The binder covers a patch of strands and loops on a cupin domain-containing protein from Chloroflexota, where a tryptophan and several small residues lie among charged side chains.

Target sequence: MTPILYPNWKEKVVFSAAGPQPQTLVETDKFKAVLVGLEAGQKIPQHPAPIAVYHFLEGTGWMIVNGERFAVAPGVTVVAPHGAKRGVEAETRIAFLGVHGSSGQ

The binder is an antibody Fv, which starts as: VH: EVQLQESGPGLVKPSETLSLTCTVSGFSVSSNSVSWVRQPPGKGLEWLGVMFSDDDPYYNSVFKSRLTISKDNSKNQVSLKLSSVTAADTAVYYCARLALLDGKEIYWGQGTLVTVSS VL: DIVLTQSPDSLAVSLGERATINCRASESVLVGRFDALHWFQQKPGQPPKLLIYRASNRASGIPDRFSGSGSRTDFTLTISSLQAEDVAVYYCHQPLKPKQTFGGGTKVEIK

This is the structural model for those sequences.
């Protein structure tokens, strides 16, 4: 794999009236990295997933992990354990970087 | 234009249930949270609970055993029920949108006085 | 639960003089780079009105004599030159936790 440069996340992220549209930065057999945009009022319903790190780049709202609500804003990092249900609720337009482990990890 | 308007009976007898409705225009309760706050006469603001956009309410533990917050997304309404009321529940009741960080998303209703009296 | 403690409970200030109101949070209200702490003004018979959001940002239509400062746990609302219409009760508020709490209020009067 050659190095990949994304010089500006704002040029890669997608916001859509139809809902969140994750944009894959890289996917390997070990992990997947995505940029996700939500318009204000959009949600990612709670769902189980592998261990993940979520870093918020723009906007404010809530991240829910196993029913516990965490306030999010630019600079916030949330770590969701393997198998935890996680979701996002956008108060304003939100952009975040998500890095997920592979299935079963 | 954003408006929140509280409605319901202004007089409730002790031991009965206080029931209020917040009718919202200018934003959708299916996408935004709405909180209930009350103020007893001459006292400060007392937060009761919130209805989040995912239809999941969160209650102040002091009131949790007597308090129900519900919503009707099709009517854009959020409702409050407080059971087994006493004179201590006499207050002005507000519904409000109390955004986390966005000052443009902070709005209060006008409030409605509910008196608990025999 | 985040407890907000306001001081003083009441304050009498001469017209044109400075009024200073403090709010202390029992734990940090910081989320990312922002403080989730807001200030409201309430006059008798009226709902609360937003003055300051995120500790230091004036809401639309609020005169520049109102300013907010502080970070994390210690916050101040300042009225640089008190006017007659500023007689009210002032509340700090944090929505950071799902249980969204208010300070006990500070009543400001003309001396």
């Amino acid at each position: 794999m050659t190095p990949i440069l994304y010089p500006n996340w704002k040029e890669k992220v997608v916001f859509s009236a139809a809902g969140p549209q994750p944009q894959t930065l890289v996917e390997t057999d070990k992990f997947k990295a995505v940029l996700v945009g939500l318009e204000a009022g959009q949600k990612i319903p709670q769902h189980p997933a592998p261990i993940a790190v979520y870093h918020f780049l723009e906007g404010t709202g809530w991240m829910i992990v196993n029913g516990e609500r965490f306030a999010v804003a630019p600079g916030v990092t949330v770590v969701a354990p393997h198998g935890a249900k996680r979701g996002v609720e956008a108060e304003t337009r939100i952009a975040f970087l998500g890095v997920h482990g592979s299935s079963g990890q | 234009e954003v408006q929140l308007q509280e409605s319901g009976p202004g007089l409730v007898k002790p031991s009965e249930t206080l029931s209020l409705t917040c009718t919202v225009s200018g934003f959708s309760v299916s996408s935004n949270s709405v909180s209930w706050v009350r103020q007893p006469p001459g006292k400060g603001l007392e937060w009761l609970g919130v209805m989040f956009s995912d239809d999941d309410p969160y209650y102040n533990s002091v009131f949790k055993s007597r308090l129900t917050i519900s919503k009707d997304n099709s009517k854009n309404q959020v409702s409050l029920k407080l059971s087994s009321v006493t004179a201590a529940d006499t207050a002005v009741y507000y519904c409000a949108r109390l955004a986390l960080l966005d000052g443009k998303e902070i709005y209060w209703g006008q409030g409605t006085l509910v008196t608990v009296s025999s | 639960d985040i407890v907000l403690t306001q001081s003083p409970d009441s304050l009498a200030v001469s017209l044109g003089e400075r009024a200073t109101i403090n709010c202390r949070a029992s734990e940090s209200v910081l989320v990312g780079r922002f403080d989730a702490l807001h200030w409201f003004q309430q006059k008798p018979g009226q709902p609360p009105k937003l003055l300051i959001y995120r500790a230091s940002n004036r809401a639309s239509g609020i005169p520049d004599r109102f300013s907010g400062s502080g970070s994390r746990t210690d916050f101040t609302l300042t009225i640089s030159s008190l006017q007659a219409e500023d007689v009210a009760v002032y509340y700090c508020h944090q929505p950071l936790k799902p249980k969204q709490t208010f300070g006990g209020g500070t009543k400001v009067e003309i001396k």

Structures and binding effects alike are predicted from computer models of the interface, not measured. Numbering runs sequentially along each chain and follows no antibody scheme. Binder residues are marked heavy or light, and unmarked residues belong to the target.

At the start, heavy F52 in CDR-H2 rests against W62 and R69, while heavy D54 forms a salt bridge with R69 close to the like-charged E89. In CDR-H3, heavy L100 touches A71 and makes a backbone hydrogen bond to E91, and heavy L101 touches T60. CDR-H1 meets G41 and K43, and the light chain covers R69, A71, V72 and P74. Each mutant is made from the best design so far, the incumbent.

The first mutant combines heavy S31W and heavy L100F, and is predicted to be neutral. The tryptophan extends the serine's contact with G41 to Q42 and K43. The phenylalanine leans on E91 but gives up the leucine's A71 contact and backbone hydrogen bond, while heavy F52 leaves W62. Gains and losses may cancel, though the two changes cannot be judged separately. The starting design remains the incumbent.

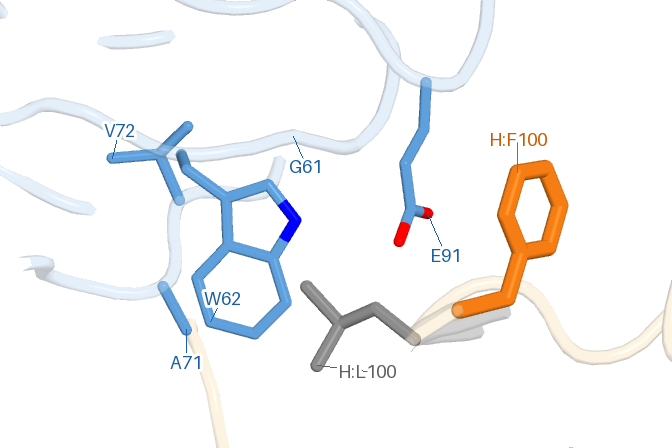
Heavy L100F near G61, W62, A71, V72 and E91, with the old side chain in gray, the new one in orange and target residues in blue. In every panel, a dashed line is a polar contact in that particular model; the text follows the consensus of the predictions, so the two can differ.

With heavy L100I alone, predicted affinity rises. Isoleucine keeps the A71 contact and the hydrogen bond to E91, and adds packing against G61, W62 and E91. Light V31 also reaches A73. Since leucine and isoleucine are the same size, shape is the likely reason: branching nearer the backbone seems to fit this surface better. This mutant becomes the incumbent.

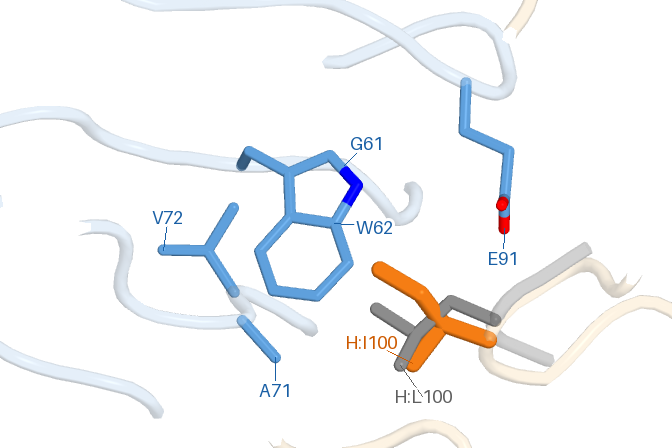
Heavy L100I beside G61, W62, A71, V72 and E91.

Heavy V29I together with heavy I100L is predicted to weaken binding. Heavy position 29 has no lasting contact with the target in either form. The restored leucine loses the packing on G61, W62 and E91, and heavy S53 loses a hydrogen bond to E89, although heavy R97 gains a salt bridge with E91. The previous mutant points to the reversion as the probable cause, and neither change is kept.

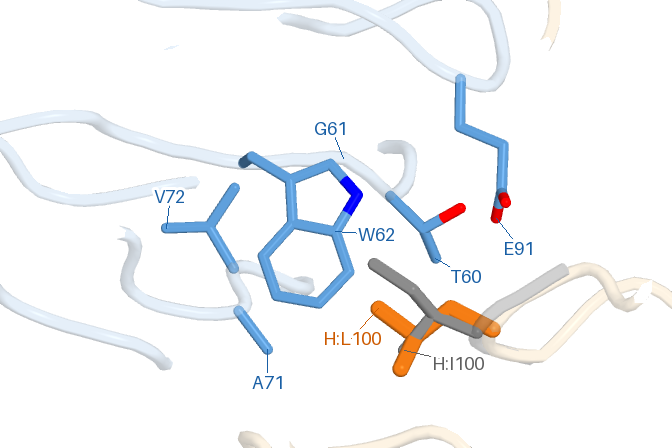
Heavy I100L among T60, G61, W62, A71 and E91.

Heavy F52I is predicted to be deleterious. Phenylalanine spans W62 and R69, whereas isoleucine reaches only R69. Heavy Y58 moves onto R69, but the hydrogen bonds from heavy S30 to K43 and heavy S53 to E89 disappear. A flat ring can lie against both an indole and a guanidinium group, so hydrophobicity alone is probably not enough here. The incumbent stands.

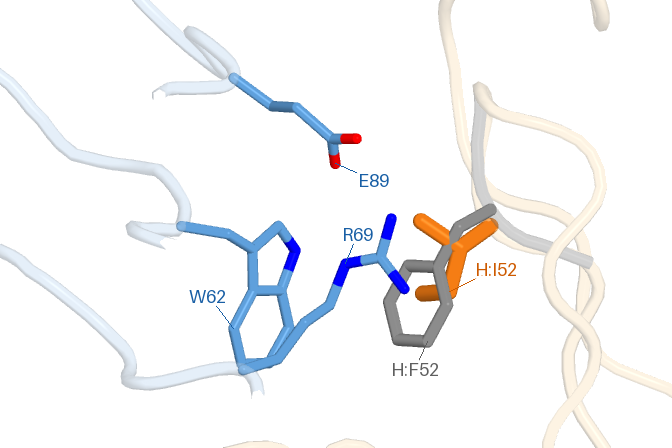
Heavy F52I with W62, R69 and E89.

When the same position is changed by heavy F52D, predicted affinity falls steeply. Aspartate trades the packing on W62 and R69 for a salt bridge with R69. Meanwhile heavy D54 loses its own bridge to that arginine and pairs with K43. The new charge thus appears to displace an existing partner at the price of the aromatic contact, and the phenylalanine stays.

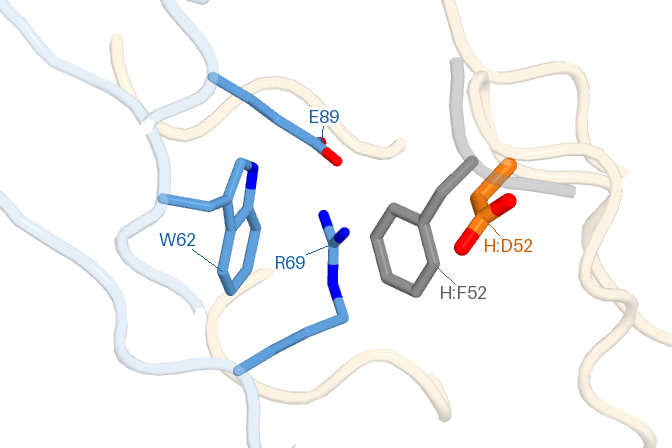
Heavy F52D beside W62, R69 and E89.

The next mutant pairs heavy L101A with heavy E105S and is predicted to strengthen binding. Alanine still touches T60, and heavy position 105 makes no persistent contact before or after. Light F34 shifts from P74 onto T60 and A73, while heavy I100 lets go of A71. The smaller side chain may make room for the light chain, and removing a glutamate may ease repulsion from E91. This mutant cannot separate those effects, and both changes enter the incumbent.

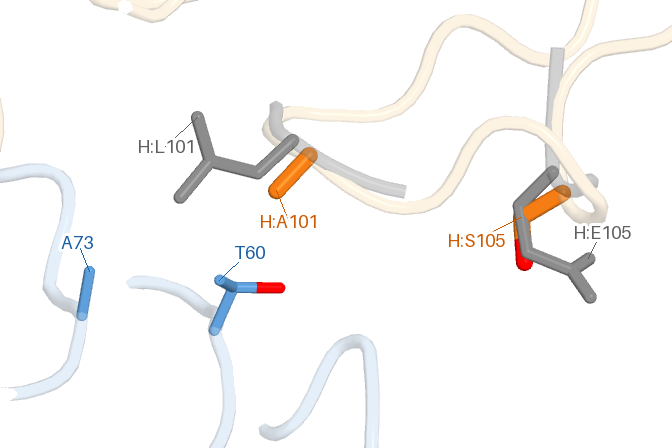
Heavy L101A and heavy E105S, shown with T60 and A73.

Combining heavy F52E and heavy I100L is predicted to be strongly deleterious. Glutamate lies along R69 and forms a salt bridge with it, but lacks the ring's contact with W62, and heavy D56 loses its bridge to R69. Leucine regains A71 at the expense of packing on G61, W62 and E91. Light P98 also leaves W62, so uncovering this tryptophan plausibly explains much of the result. Both changes are dropped.

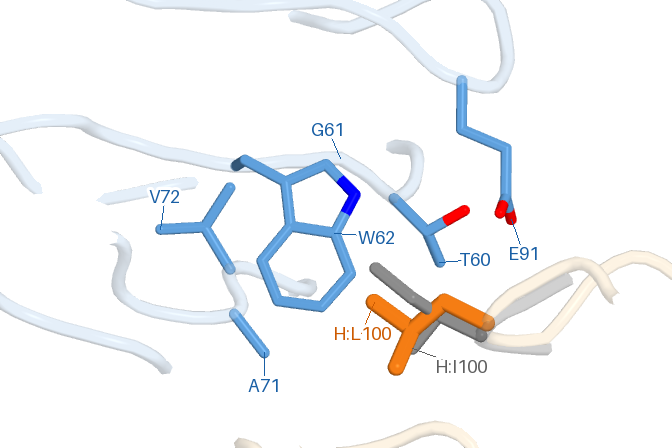
Heavy I100L near G61, W62, A71 and E91.

Heavy D56Q with heavy A99G is predicted to be beneficial. Glutamine exchanges the aspartate's salt bridge with R69 for a hydrogen bond to the backbone of G67, and heavy Y58 settles against R69. Heavy position 99 only grazes E91 either way, but the contacts around it shift: heavy I100 moves its packing from G61 and E91 to T60, and heavy S105 meets E91. Less crowding of negative charge in CDR-H2 or a more pliable CDR-H3 could be responsible. The pair is carried forward in the new incumbent.

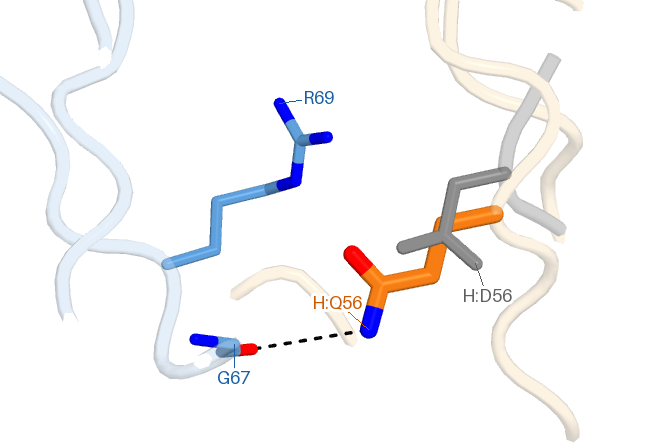
Heavy D56Q with G67 and R69.

Predicted affinity falls with heavy A101L. In the incumbent, the alanine makes a backbone hydrogen bond to E91, which leucine retains while adding contact with T60. However, heavy I100 shifts from T60 back to G61 and E91, heavy S105 leaves E91, and light V31 leaves A73. This single change suggests that a small residue here lets its neighbors sit better. Alanine stays.

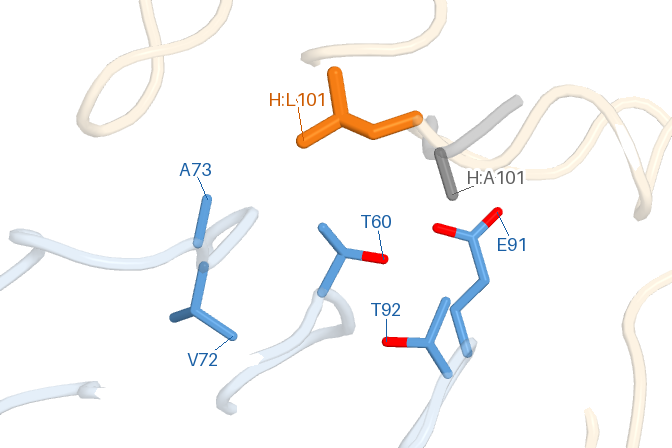
Heavy A101L among T60, V72, A73, E91 and T92.

Heavy I100W is predicted to weaken binding greatly. Tryptophan preserves the isoleucine's contacts with T60 and W62 and its hydrogen bond to E91, and spreads onto A71, V72 and A73. Only the contact of heavy S105 with E91 is lost, so the contacts do not explain so large a drop. The bulky ring may strain the fit. The incumbent keeps its isoleucine.

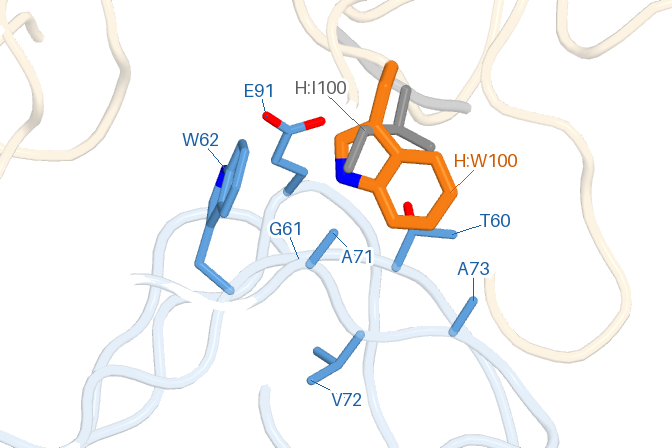
Heavy I100W with T60, W62, A71, V72, A73 and E91.

For heavy F52S, predicted affinity falls sharply. Serine still touches R69 but does not reach W62. Light P98 comes off W62 too, and heavy D54 loses its salt bridge with R69. New hydrogen bonds from heavy D54 and heavy Y58 to Q46 apparently cannot make up for the missing ring, and the change is discarded.

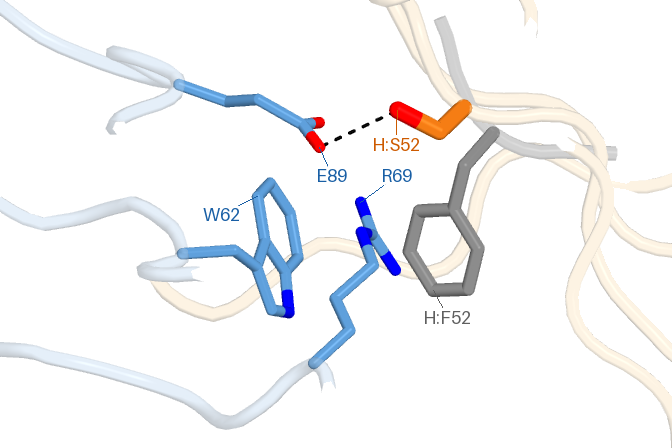
Heavy F52S near W62, R69 and E89.

In CDR-L3, light P98W is predicted to be highly deleterious. Proline sits against both W62 and R69, while the much larger tryptophan touches only R69. The compact proline ring probably fits beside W62 and may also hold its loop in shape. The incumbent is unchanged.

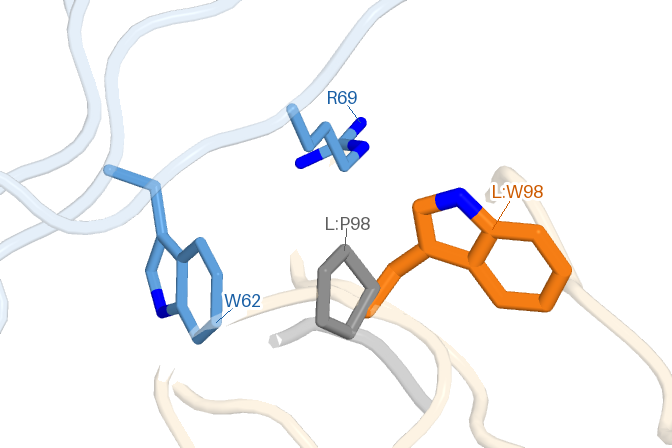
Light P98W beside W62 and R69.

A mutant carrying heavy A101L and light P95A is predicted to weaken binding. Light position 95 only brushes W62 with either residue. Leucine again takes over T60 from heavy I100, while light V31 loses A73 and light R33 loses a hydrogen bond between its backbone and that of P74. Because the leucine is unfavorable alone, this says little about light P95A. Neither change is retained.

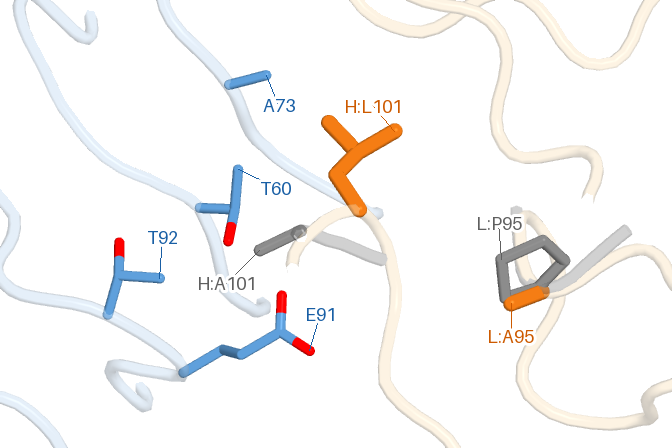
Heavy A101L and light P95A, shown with T60, A73, E91 and T92.

With heavy D54S and light F34V, predicted affinity falls. Serine replaces the like-charge approach to E89 with a hydrogen bond, but sacrifices the salt bridge with R69. Heavy S53 also loses its hydrogen bonds to K43 and E89, and heavy Y58 leaves R69. In CDR-L1, valine keeps A73 but falls short of T60. Either change could carry the cost, and the incumbent stands.

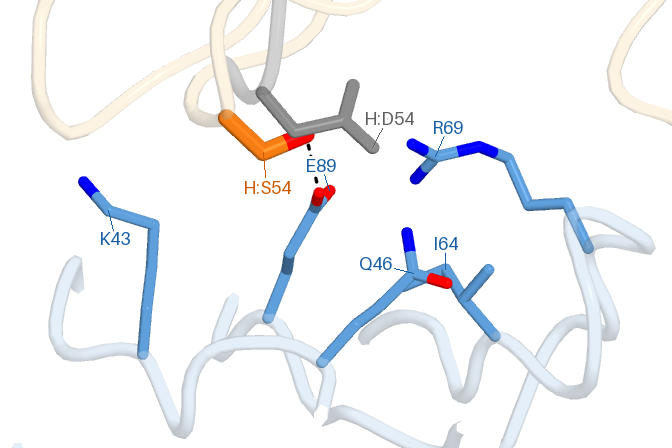
Heavy D54S among K43, Q46, I64, R69 and E89.

Heavy G99R plus heavy A101V is predicted to weaken binding severely. Where glycine hardly meets E91, arginine lies against it and hydrogen bonds to its backbone, though without forming a salt bridge. Valine gains T60 but loses the alanine's backbone hydrogen bond to E91. Heavy S105 leaves E91 and light R33 stops packing against P74. Added bulk in CDR-H3 is a plausible cause, and both changes are set aside.

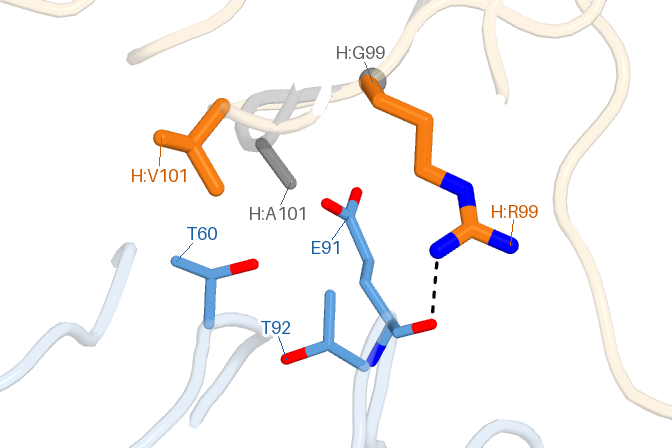
Heavy A101V and heavy G99R near T60, E91 and T92.

In CDR-H1, heavy S31Y is predicted to be deleterious. Tyrosine touches G41 just as serine does, so the larger side chain finds no new partner. The contacts offer no clear reason for the decline, and serine stays.

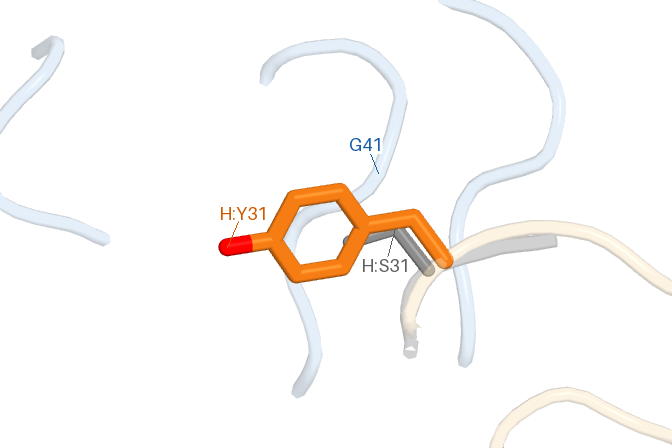
Heavy S31Y beside G41.

The best design overall is therefore the incumbent carrying heavy D56Q, heavy A99G, heavy L100I, heavy L101A and heavy E105S. Its interface is modelled with confidence, and it is predicted to bind far more strongly than the start.

Final sequence: VH: EVQLQESGPGLVKPSETLSLTCTVSGFSVSSNSVSWVRQPPGKGLEWLGVMFSDDQPYYNSVFKSRLTISKDNSKNQVSLKLSSVTAADTAVYYCARLGIADGKSIYWGQGTLVTVSS VL: DIVLTQSPDSLAVSLGERATINCRASESVLVGRFDALHWFQQKPGQPPKLLIYRASNRASGIPDRFSGSGSRTDFTLTISSLQAEDVAVYYCHQPLKPKQTFGGGTKVEIK

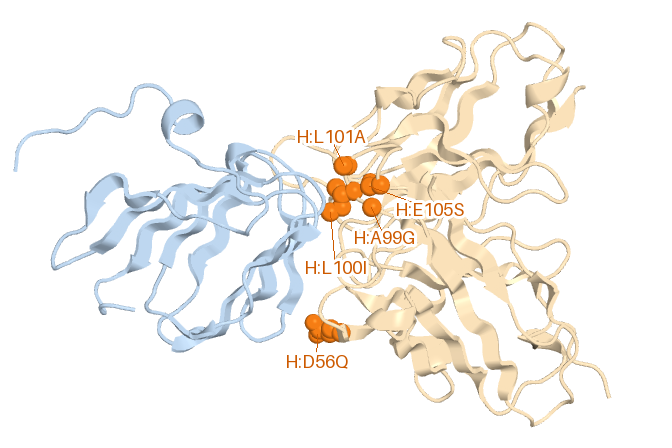
The whole final complex, with the target in pale blue, the binder in pale orange and the side chains that differ from the start as orange spheres.

Against this target, the predictions favor a binder that keeps W62 and R69 covered. That means an aromatic ring at heavy position 52, a compact proline at light position 98, and isoleucine in preference to leucine or tryptophan at heavy position 100. In CDR-H3 they favor alanine over leucine at heavy position 101, alongside the small heavy G99 and heavy S105, with the loop's backbone hydrogen bonding to E91.

Around this center, the favored design pairs heavy D54 with R69, directs the neutral heavy Q56 to the backbone of G67, and lays the hydrophobic light V31 and light F34 over T60 and the stretch from A71 to A73. These surrounding residues, like heavy G99 and heavy S105, are not tested singly. The predictions argue against trading the ring at heavy position 52 for a charge, adding bulk at heavy positions 99 to 101, and assuming that a side chain is better because it touches more of the target.